Side-chain edits in a nanobody designed against an alphaproteobacterial methyltransferase

The target was an S-adenosyl-L-methionine methyltransferase from Alphaproteobacteria.

Target sequence: MSRLDSAIRRLQAQRACLNAAAEAVADRPGVVFELGLGNGRTYDHLRESCAGREIFVFERQVAAHPDCVPDDAHLYLGDVLETLPQAAERFAGQVALLHADIGTGDAARNARLAGAIQPFLPHLLVPGGIAVTDQEMPWPDAEQVALPDGVAPGRYFLYRRVSD

Starting nanobody, numbered sequentially along the chain: QVQLVESGGGLVQPGGSLRLSCVDSRSSSNIYAKNWYRQAPGKERELVAALYRNGFALYADSVKGRFTISRDNAKNTVYLQMRDLKPEDTAVYYCNLFDVDAEGDDPWGQGTQVTVSS

Structure prediction before any mutation:
Amino acid sequence: MSRLDSAIRRLQAQRACLNAAAEAVADRPGVVFELGLGNGRTYDHLRESCAGREIFVFERQVAAHPDCVPDDAHLYLGDVLETLPQAAERFAGQVALLHADIGTGDAARNARLAGAIQPFLPHLLVPGGIAVTDQEMPWPDAEQVALPDGVAPGRYFLYRRVSD
Amino acid sequence: QVQLVESGGGLVQPGGSLRLSCVDSRSSSNIYAKNWYRQAPGKERELVAALYRNGFALYADSVKGRFTISRDNAKNTVYLQMRDLKPEDTAVYYCNLFDVDAEGDDPWGQGTQVTVSS
């Protein structure tokens, strides 16, 4: 498998997971949280798949094309463990879909960071809301949602907040 | 070397109270989260409480309203005040700090035993 084929497969899997989550929450109230902007690719996709929802982006350093950068009112600039607590008071129980793309080349640090973010998921999500994550982030009552057809396990995770 | 020293555990009757302490000797200003975990025999380690840099606190549902996490920055200490203790709270309690500059996984310390029994 070429590096190009691997990249296409990864992007297709990411899109499939985001589409499935957006569809699954379509009848729920709430905003979207995008943890990680990167080049803006998934934020841009979420603007289409979750049209009509406000999207708040959390990023340390903006490097995306200007057309894929939210305005200041929708951007939390800084380390996610500094900015996510700031948002949590305002958005408790108000997030329909949370996407987390936080992984780096350091698996142990990824796991530590995922563990620090995980407590926010049940606090932020609406009942029936979904987290799409690139790291394992289960909480005691989380429903692990089945991956879409064609998505290999182990790279993407879908969790639903069960009702109160 | 990073040193986390948990203390304050012990044997207590149901309905009693304990205050756990965790002293951090590290001088890093990049500690973004301070956490208490617990592990009962035969169970996985679980988060009990988290305290973030801005003072925001999160609690596991099983302890909400009974436990309070706090800090004393002058003493480099994080506390877990436990009230209305139940047999289900019996576990080894560990503190953990998230240092944004740390590489890899931090080792867990010995913890402090809390036993709730009549």

All structures and binding effects described here were predicted by computation, and none is an experimental finding.

Relative to the starting design, editing nanobody phenylalanine 98 to tryptophan greatly weakened the predicted association. In CDR3, Phe98 had rested against target Leu81, Arg112 and Leu113, whereas the candidate could not be placed reliably. The larger ring may not have fitted. The starting nanobody remained the working design.

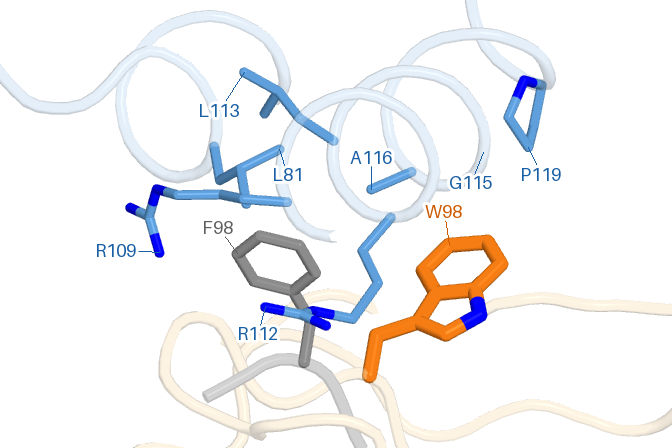
Phenylalanine 98 to tryptophan near target Leu81, Arg112 and Leu113, with the old side chain gray, the new one orange and target residues blue. Throughout, dashed lines are the polar contacts of just the one model drawn; the discussion ignores those that don't recur across predictions.

What leucine 58 to glycine produced was much weaker predicted binding. This CDR2 leucine had covered target Pro119, Phe120 and His123, and no dependable pose emerged without it. Removing the side chain probably left that largely nonpolar patch unfilled. The edit was dropped.

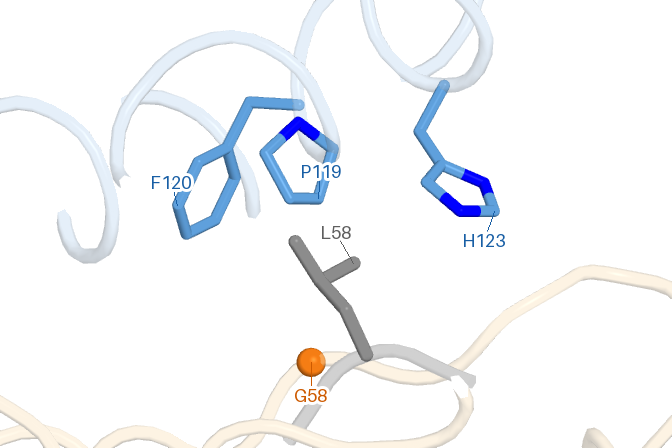
Leucine 58 to glycine beside target Pro119, Phe120 and His123.

Modeling suggested that, upon editing tyrosine 32 to phenylalanine and aspartate 106 to glutamate, the nanobody retained about the same affinity. In CDR1, either ring lay against target Asp79, Leu81 and Glu82. In CDR3, Glu106 only grazed target Arg112, with which Asp106 had formed a salt bridge. The edits may have been individually neutral or may have offset each other, and neither was kept.

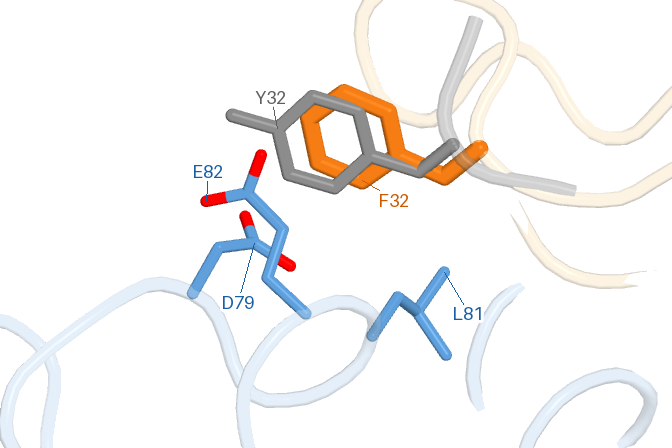
Tyrosine 32 to phenylalanine beside target Asp79, Leu81 and Glu82.

When arginine 53 to asparagine was introduced into CDR2, predicted binding improved, although a salt bridge to target Glu82 gave way to a glancing contact. Elsewhere, nanobody Asn54 met target Pro85, Val100 met Leu81, and Asp101 paired with Arg109. Nanobody Tyr52 lost its hydrogen bond to the backbone of target Ala116, and Phe98 left Leu113. The benefit may therefore have come from the loops resettling. This candidate became the working design.

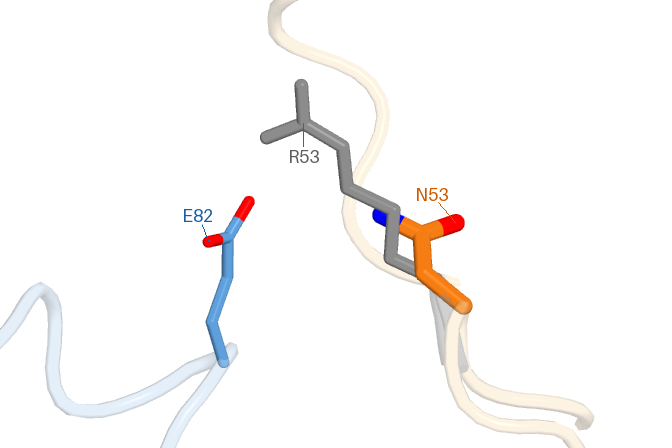
Arginine 53 to asparagine beside target Glu82.

Relative to this working design, leucine 58 to isoleucine weakened the modeled association. Isoleucine still touched target Pro119 and Phe120 but missed His123, suggesting that branching closer to the backbone suited the patch less well. Leucine was retained.

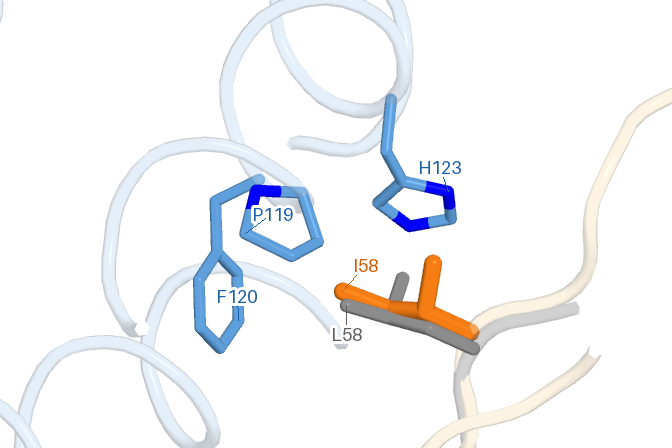
Leucine 58 to isoleucine beside target Pro119, Phe120 and His123.

What tyrosine 52 to phenylalanine produced, together with leucine 58 to isoleucine, was weaker predicted binding. Phe52 preserved the tyrosine's contacts with target Pro85 and Phe120, while Ile58 again fell short of His123. The isoleucine alone could have accounted for the decline, so the value of the Tyr52 hydroxyl was unresolved. Both edits were discarded.

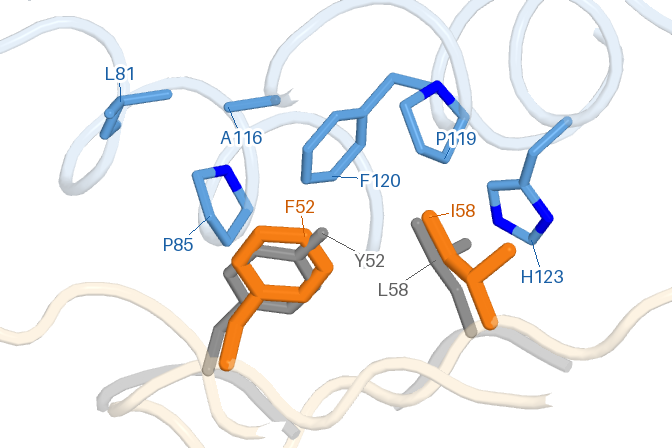
Tyrosine 52 to phenylalanine and leucine 58 to isoleucine near target Pro85, Pro119, Phe120 and His123.

Modeling suggested that, upon editing tyrosine 32 to phenylalanine alone, the nanobody gained affinity. In the working design, Tyr32 had hydrogen-bonded to target Asp79 and touched Leu81 and Glu82. Phe32 instead nestled among Leu81, Pro85, Ala116 and Phe120, while nanobody Asn54 lost contact with Pro85. Shedding the hydroxyl apparently let the ring enter a more hydrophobic site, a shift absent from the earlier candidate carrying Arg53 and Glu106. The edit was carried forward.

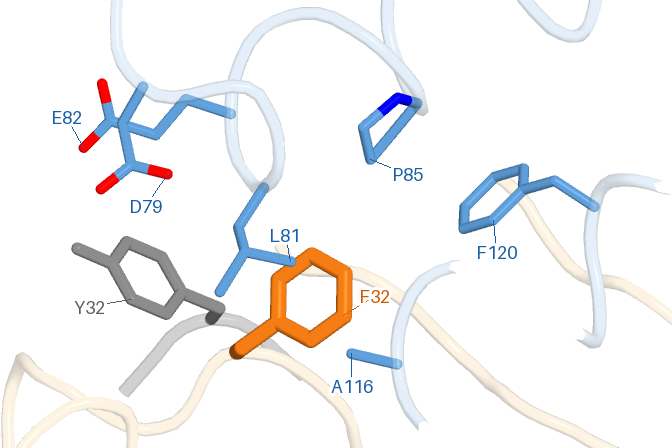
Tyrosine 32 to phenylalanine among target Asp79, Leu81, Glu82, Pro85, Ala116 and Phe120.

When phenylalanine 32 to tyrosine and phenylalanine 56 to histidine were introduced together, predicted binding weakened sharply. Phe32 had occupied its hydrophobic site, and Phe56 in CDR2 had spanned target Ala88, Glu89, Phe120 and His123, but the candidate had no trustworthy pose. Since Tyr32 had supported a complex before, the smaller, more polar histidine probably added to the loss. Neither edit was adopted.

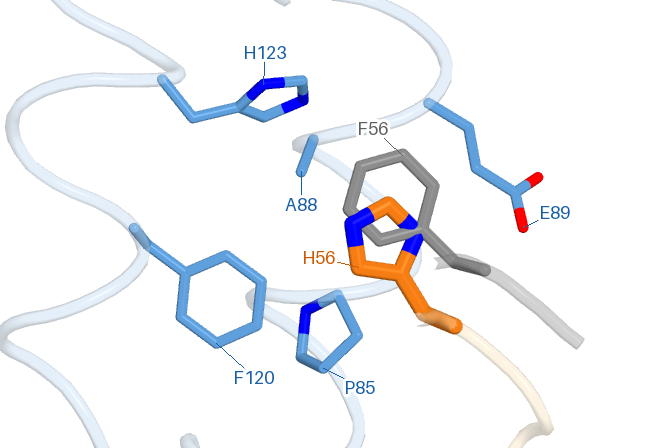
Phenylalanine 56 to histidine near target Ala88, Glu89, Phe120 and His123.

Relative to the working design, phenylalanine 56 to proline severely weakened the computed association, and the nanobody's placement became uncertain. Proline could hardly have matched the aromatic ring's reach from target Ala88 to His123, and it may also have distorted CDR2. Phe56 stayed.

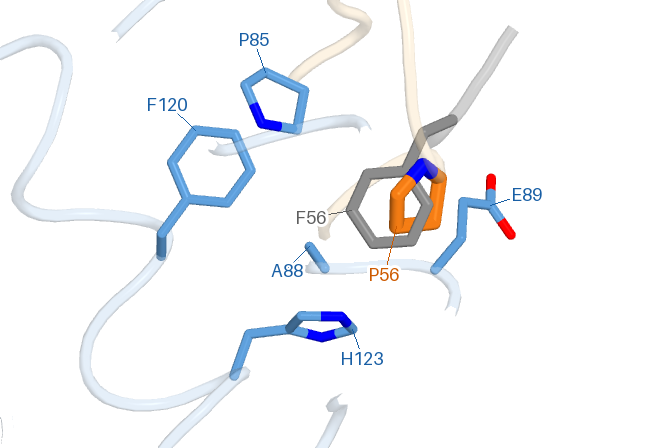
Phenylalanine 56 to proline near target Ala88, Glu89, Phe120 and His123.

What phenylalanine 32 to valine and glycine 104 to asparagine produced was far weaker modeled binding. Val32 touched target Leu81 and Glu82, giving up Pro85, Ala116 and Phe120. In CDR3, the backbone hydrogen bonds from residues 99, 102 and 104 to target Arg112 disappeared, as did the Asp106 salt bridge. New contacts from nanobody Asn54, Val100 and Asp105, to target Glu89, Asp79 and Arg112 respectively, evidently did not compensate. Glycine may have permitted the loop shape that held Arg112, although the edits were not separated. Both were rejected.

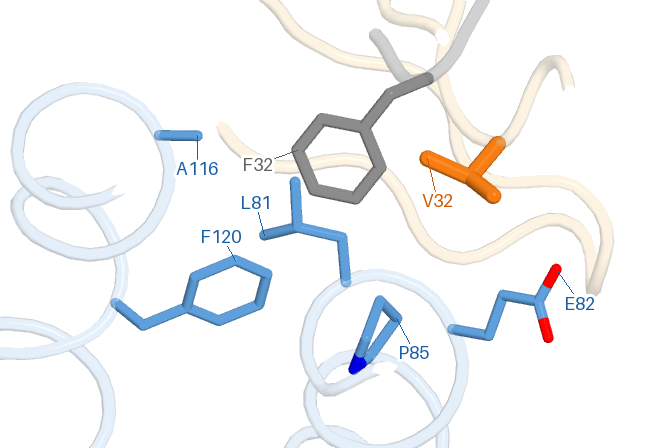
Phenylalanine 32 to valine near target Leu81, Glu82, Pro85, Ala116 and Phe120.

Modeling suggested that, upon editing phenylalanine 32 to tryptophan, the nanobody lost affinity. The indole lay against target Asp79, Leu81 and Glu82, away from Pro85, Ala116 and Phe120. It was perhaps too bulky for the hydrophobic site, and it offered no charge to complement the acidic residues. The working design was unchanged.

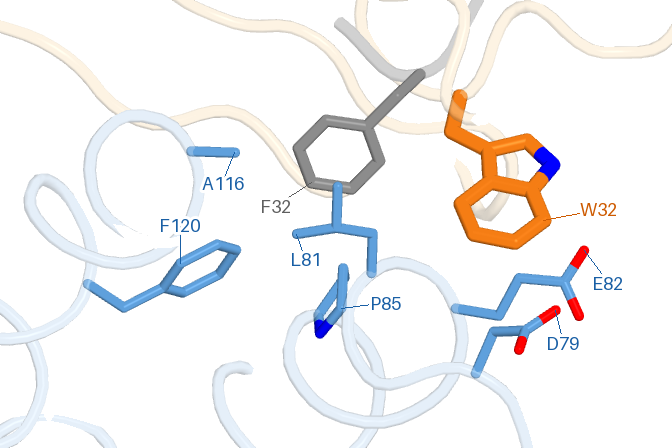
Phenylalanine 32 to tryptophan among target Asp79, Leu81, Glu82, Pro85, Ala116 and Phe120.

When phenylalanine 32 to arginine and glutamate 103 to serine were introduced, predicted binding improved. Arg32 also left the hydrophobic site, but it formed salt bridges with target Asp79 and Glu82 while lying along Leu81. Nanobody Asn53 gained a hydrogen bond to Glu82. Residue 103 in CDR3 made no lasting target contact in either form. Charge pairing was a plausible explanation, though an indirect contribution from the serine could not be excluded. Both edits entered the working design.

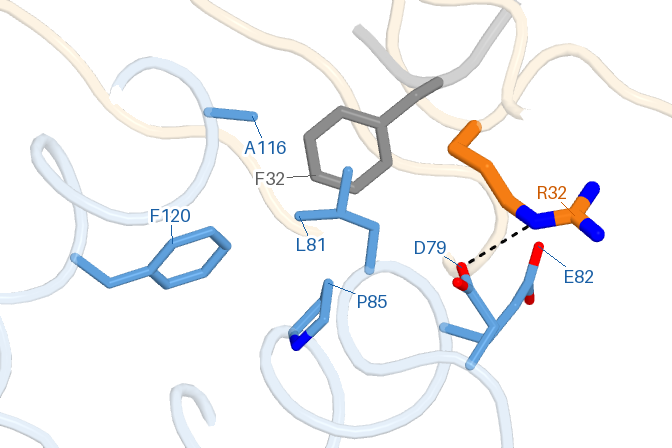
Phenylalanine 32 to arginine among target Asp79, Leu81, Glu82, Pro85, Ala116 and Phe120.

Relative to the updated working design, tyrosine 52 to leucine greatly weakened the predicted association, leaving no reliable pose. The tyrosine had lain against target Pro85 and Phe120, as had phenylalanine in an earlier candidate, so this surface seemed to need a flat aromatic ring. Tyr52 was kept.

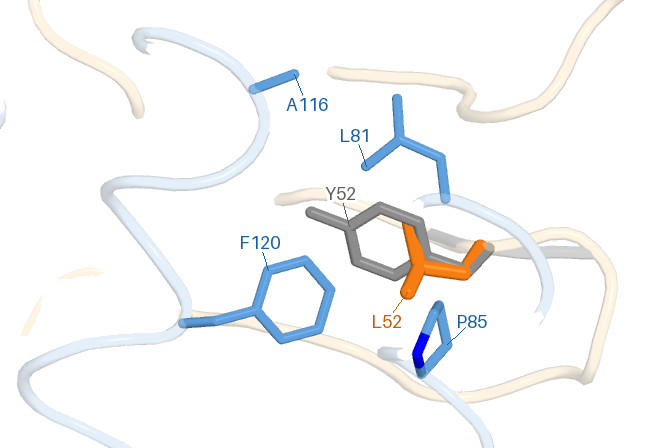
Tyrosine 52 to leucine, overlaid on the earlier design's pose, near target Pro85 and Phe120.

What asparagine 53 to threonine produced was weaker computed binding. The hydrogen bond to target Glu82 was lost, and threonine found no stable partner. Its shorter, branched side chain presumably could not reach the carboxylate. The edit was set aside.

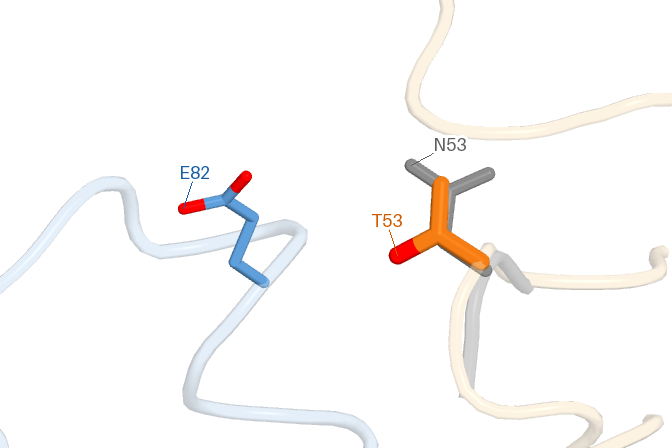
Asparagine 53 to threonine beside target Glu82.

Modeling suggested that, upon editing phenylalanine 98 to tyrosine, the nanobody's affinity stayed about the same. Tyrosine kept the contacts with target Leu81, Arg112 and Ala116 and added Leu113. The site appeared to accommodate the hydroxyl without benefiting from it, and Phe98 remained.

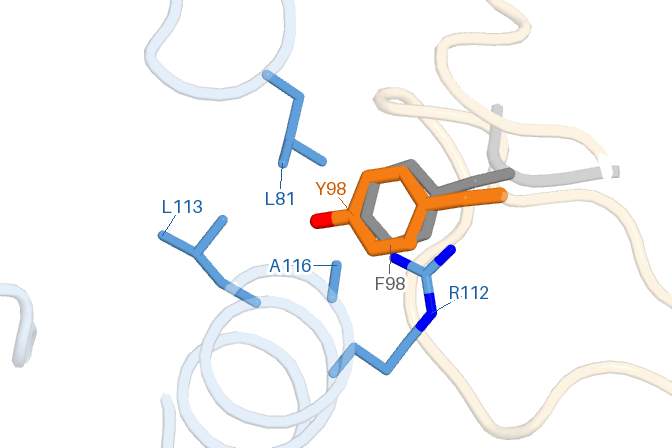
Phenylalanine 98 to tyrosine among target Leu81, Arg112, Leu113 and Ala116.

When asparagine 54 to arginine and leucine 58 to alanine were introduced into CDR2, predicted binding weakened greatly and the nanobody adopted a different pose. Asn54 had touched target Pro85, whereas Arg54 lay against Glu136 and Pro138, with a backbone hydrogen bond to Glu136. Ala58 lost hold of target Pro119, Phe120 and His123. This echoed the result with glycine at 58, though the arginine may have contributed. Neither edit was retained.

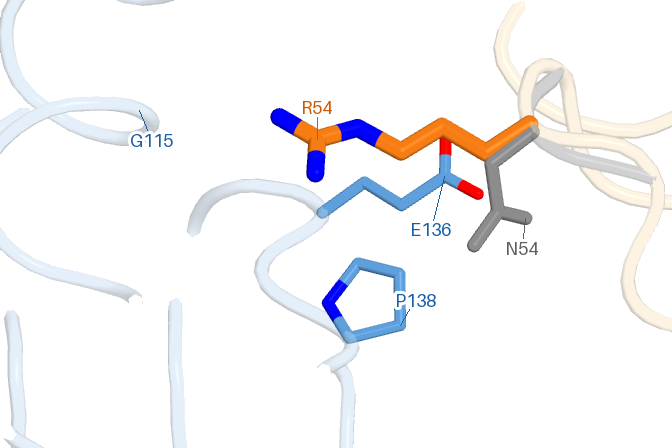
Asparagine 54 to arginine near target Glu136 and Pro138, with the old binder overlaid on the new pose.

Relative to the working design, phenylalanine 98 to isoleucine sharply weakened the modeled association. No credible pose was found once the ring against target Leu81, Arg112 and Ala116 was removed. Given the tryptophan and tyrosine results, the site seemed to require a single aromatic ring. The edit was dropped.

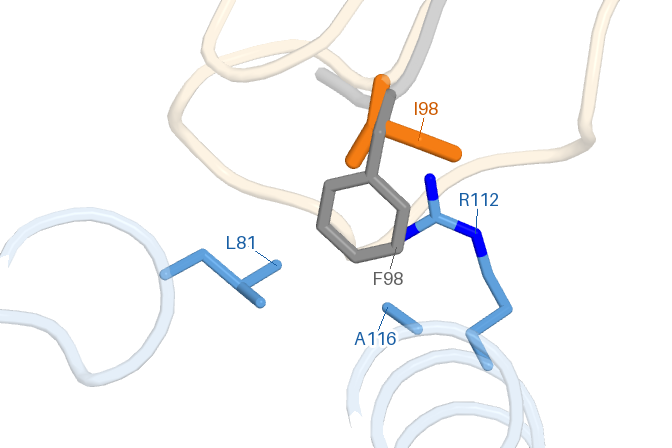
Phenylalanine 98 to isoleucine, overlaid on the earlier design's pose, near target Leu81, Arg112 and Ala116.

What valine 100 to glutamate produced in CDR3 was weaker predicted binding. Valine had only brushed target Asp79, whereas glutamate put a negative charge beside it. That repulsion may have outweighed a new salt bridge to target Arg109 and added contacts from nanobody Arg32, Tyr52 and Asp106. Val100 was retained.

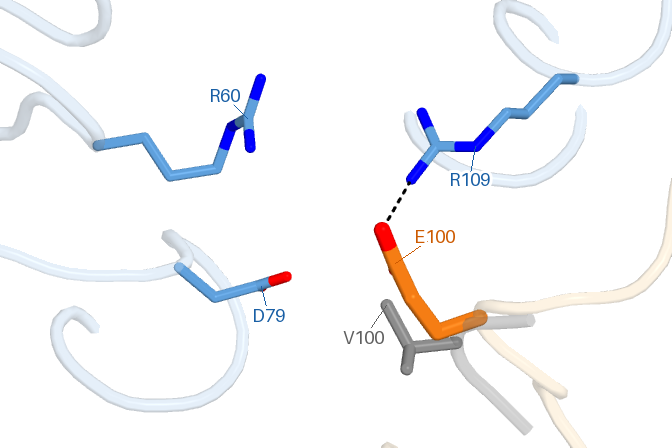
Valine 100 to glutamate near target Arg60, Asp79 and Arg109.

The best design overall carried tyrosine 32 to arginine, arginine 53 to asparagine and glutamate 103 to serine. It was predicted to bind far better than the starting nanobody, and its interface was modeled with confidence.

Final sequence: QVQLVESGGGLVQPGGSLRLSCVDSRSSSNIRAKNWYRQAPGKERELVAALYNNGFALYADSVKGRFTISRDNAKNTVYLQMRDLKPEDTAVYYCNLFDVDASGDDPWGQGTQVTVSS

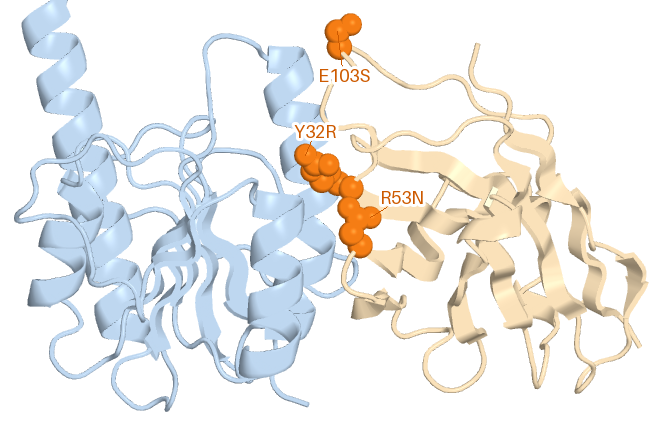
The final complex, with the target pale blue, the nanobody pale orange and side chains differing from the start shown as orange spheres.

The predictions favored a binder that covered the target's helical surface with closely fitted hydrophobic side chains: an aromatic ring at nanobody position 52 against Pro85 and Phe120, phenylalanine at 56 reaching from Pro85 to His123, leucine at 58 over Pro119, Phe120 and His123, and phenylalanine or tyrosine at 98 against Leu81, Arg112 and Ala116. Beside target Asp79 and Glu82, they favored asparagine at 53 and arginine at 32, the latter tested only alongside Ser103. The preferred design also kept Gly104, with the CDR3 backbone hydrogen-bonded to target Arg112. The predictions disfavored shrinking or reshaping Leu58, replacing the rings at 52, 56 or 98 with nonaromatic residues, tryptophan at 32 or 98, and a negative charge at 100 next to target Asp79.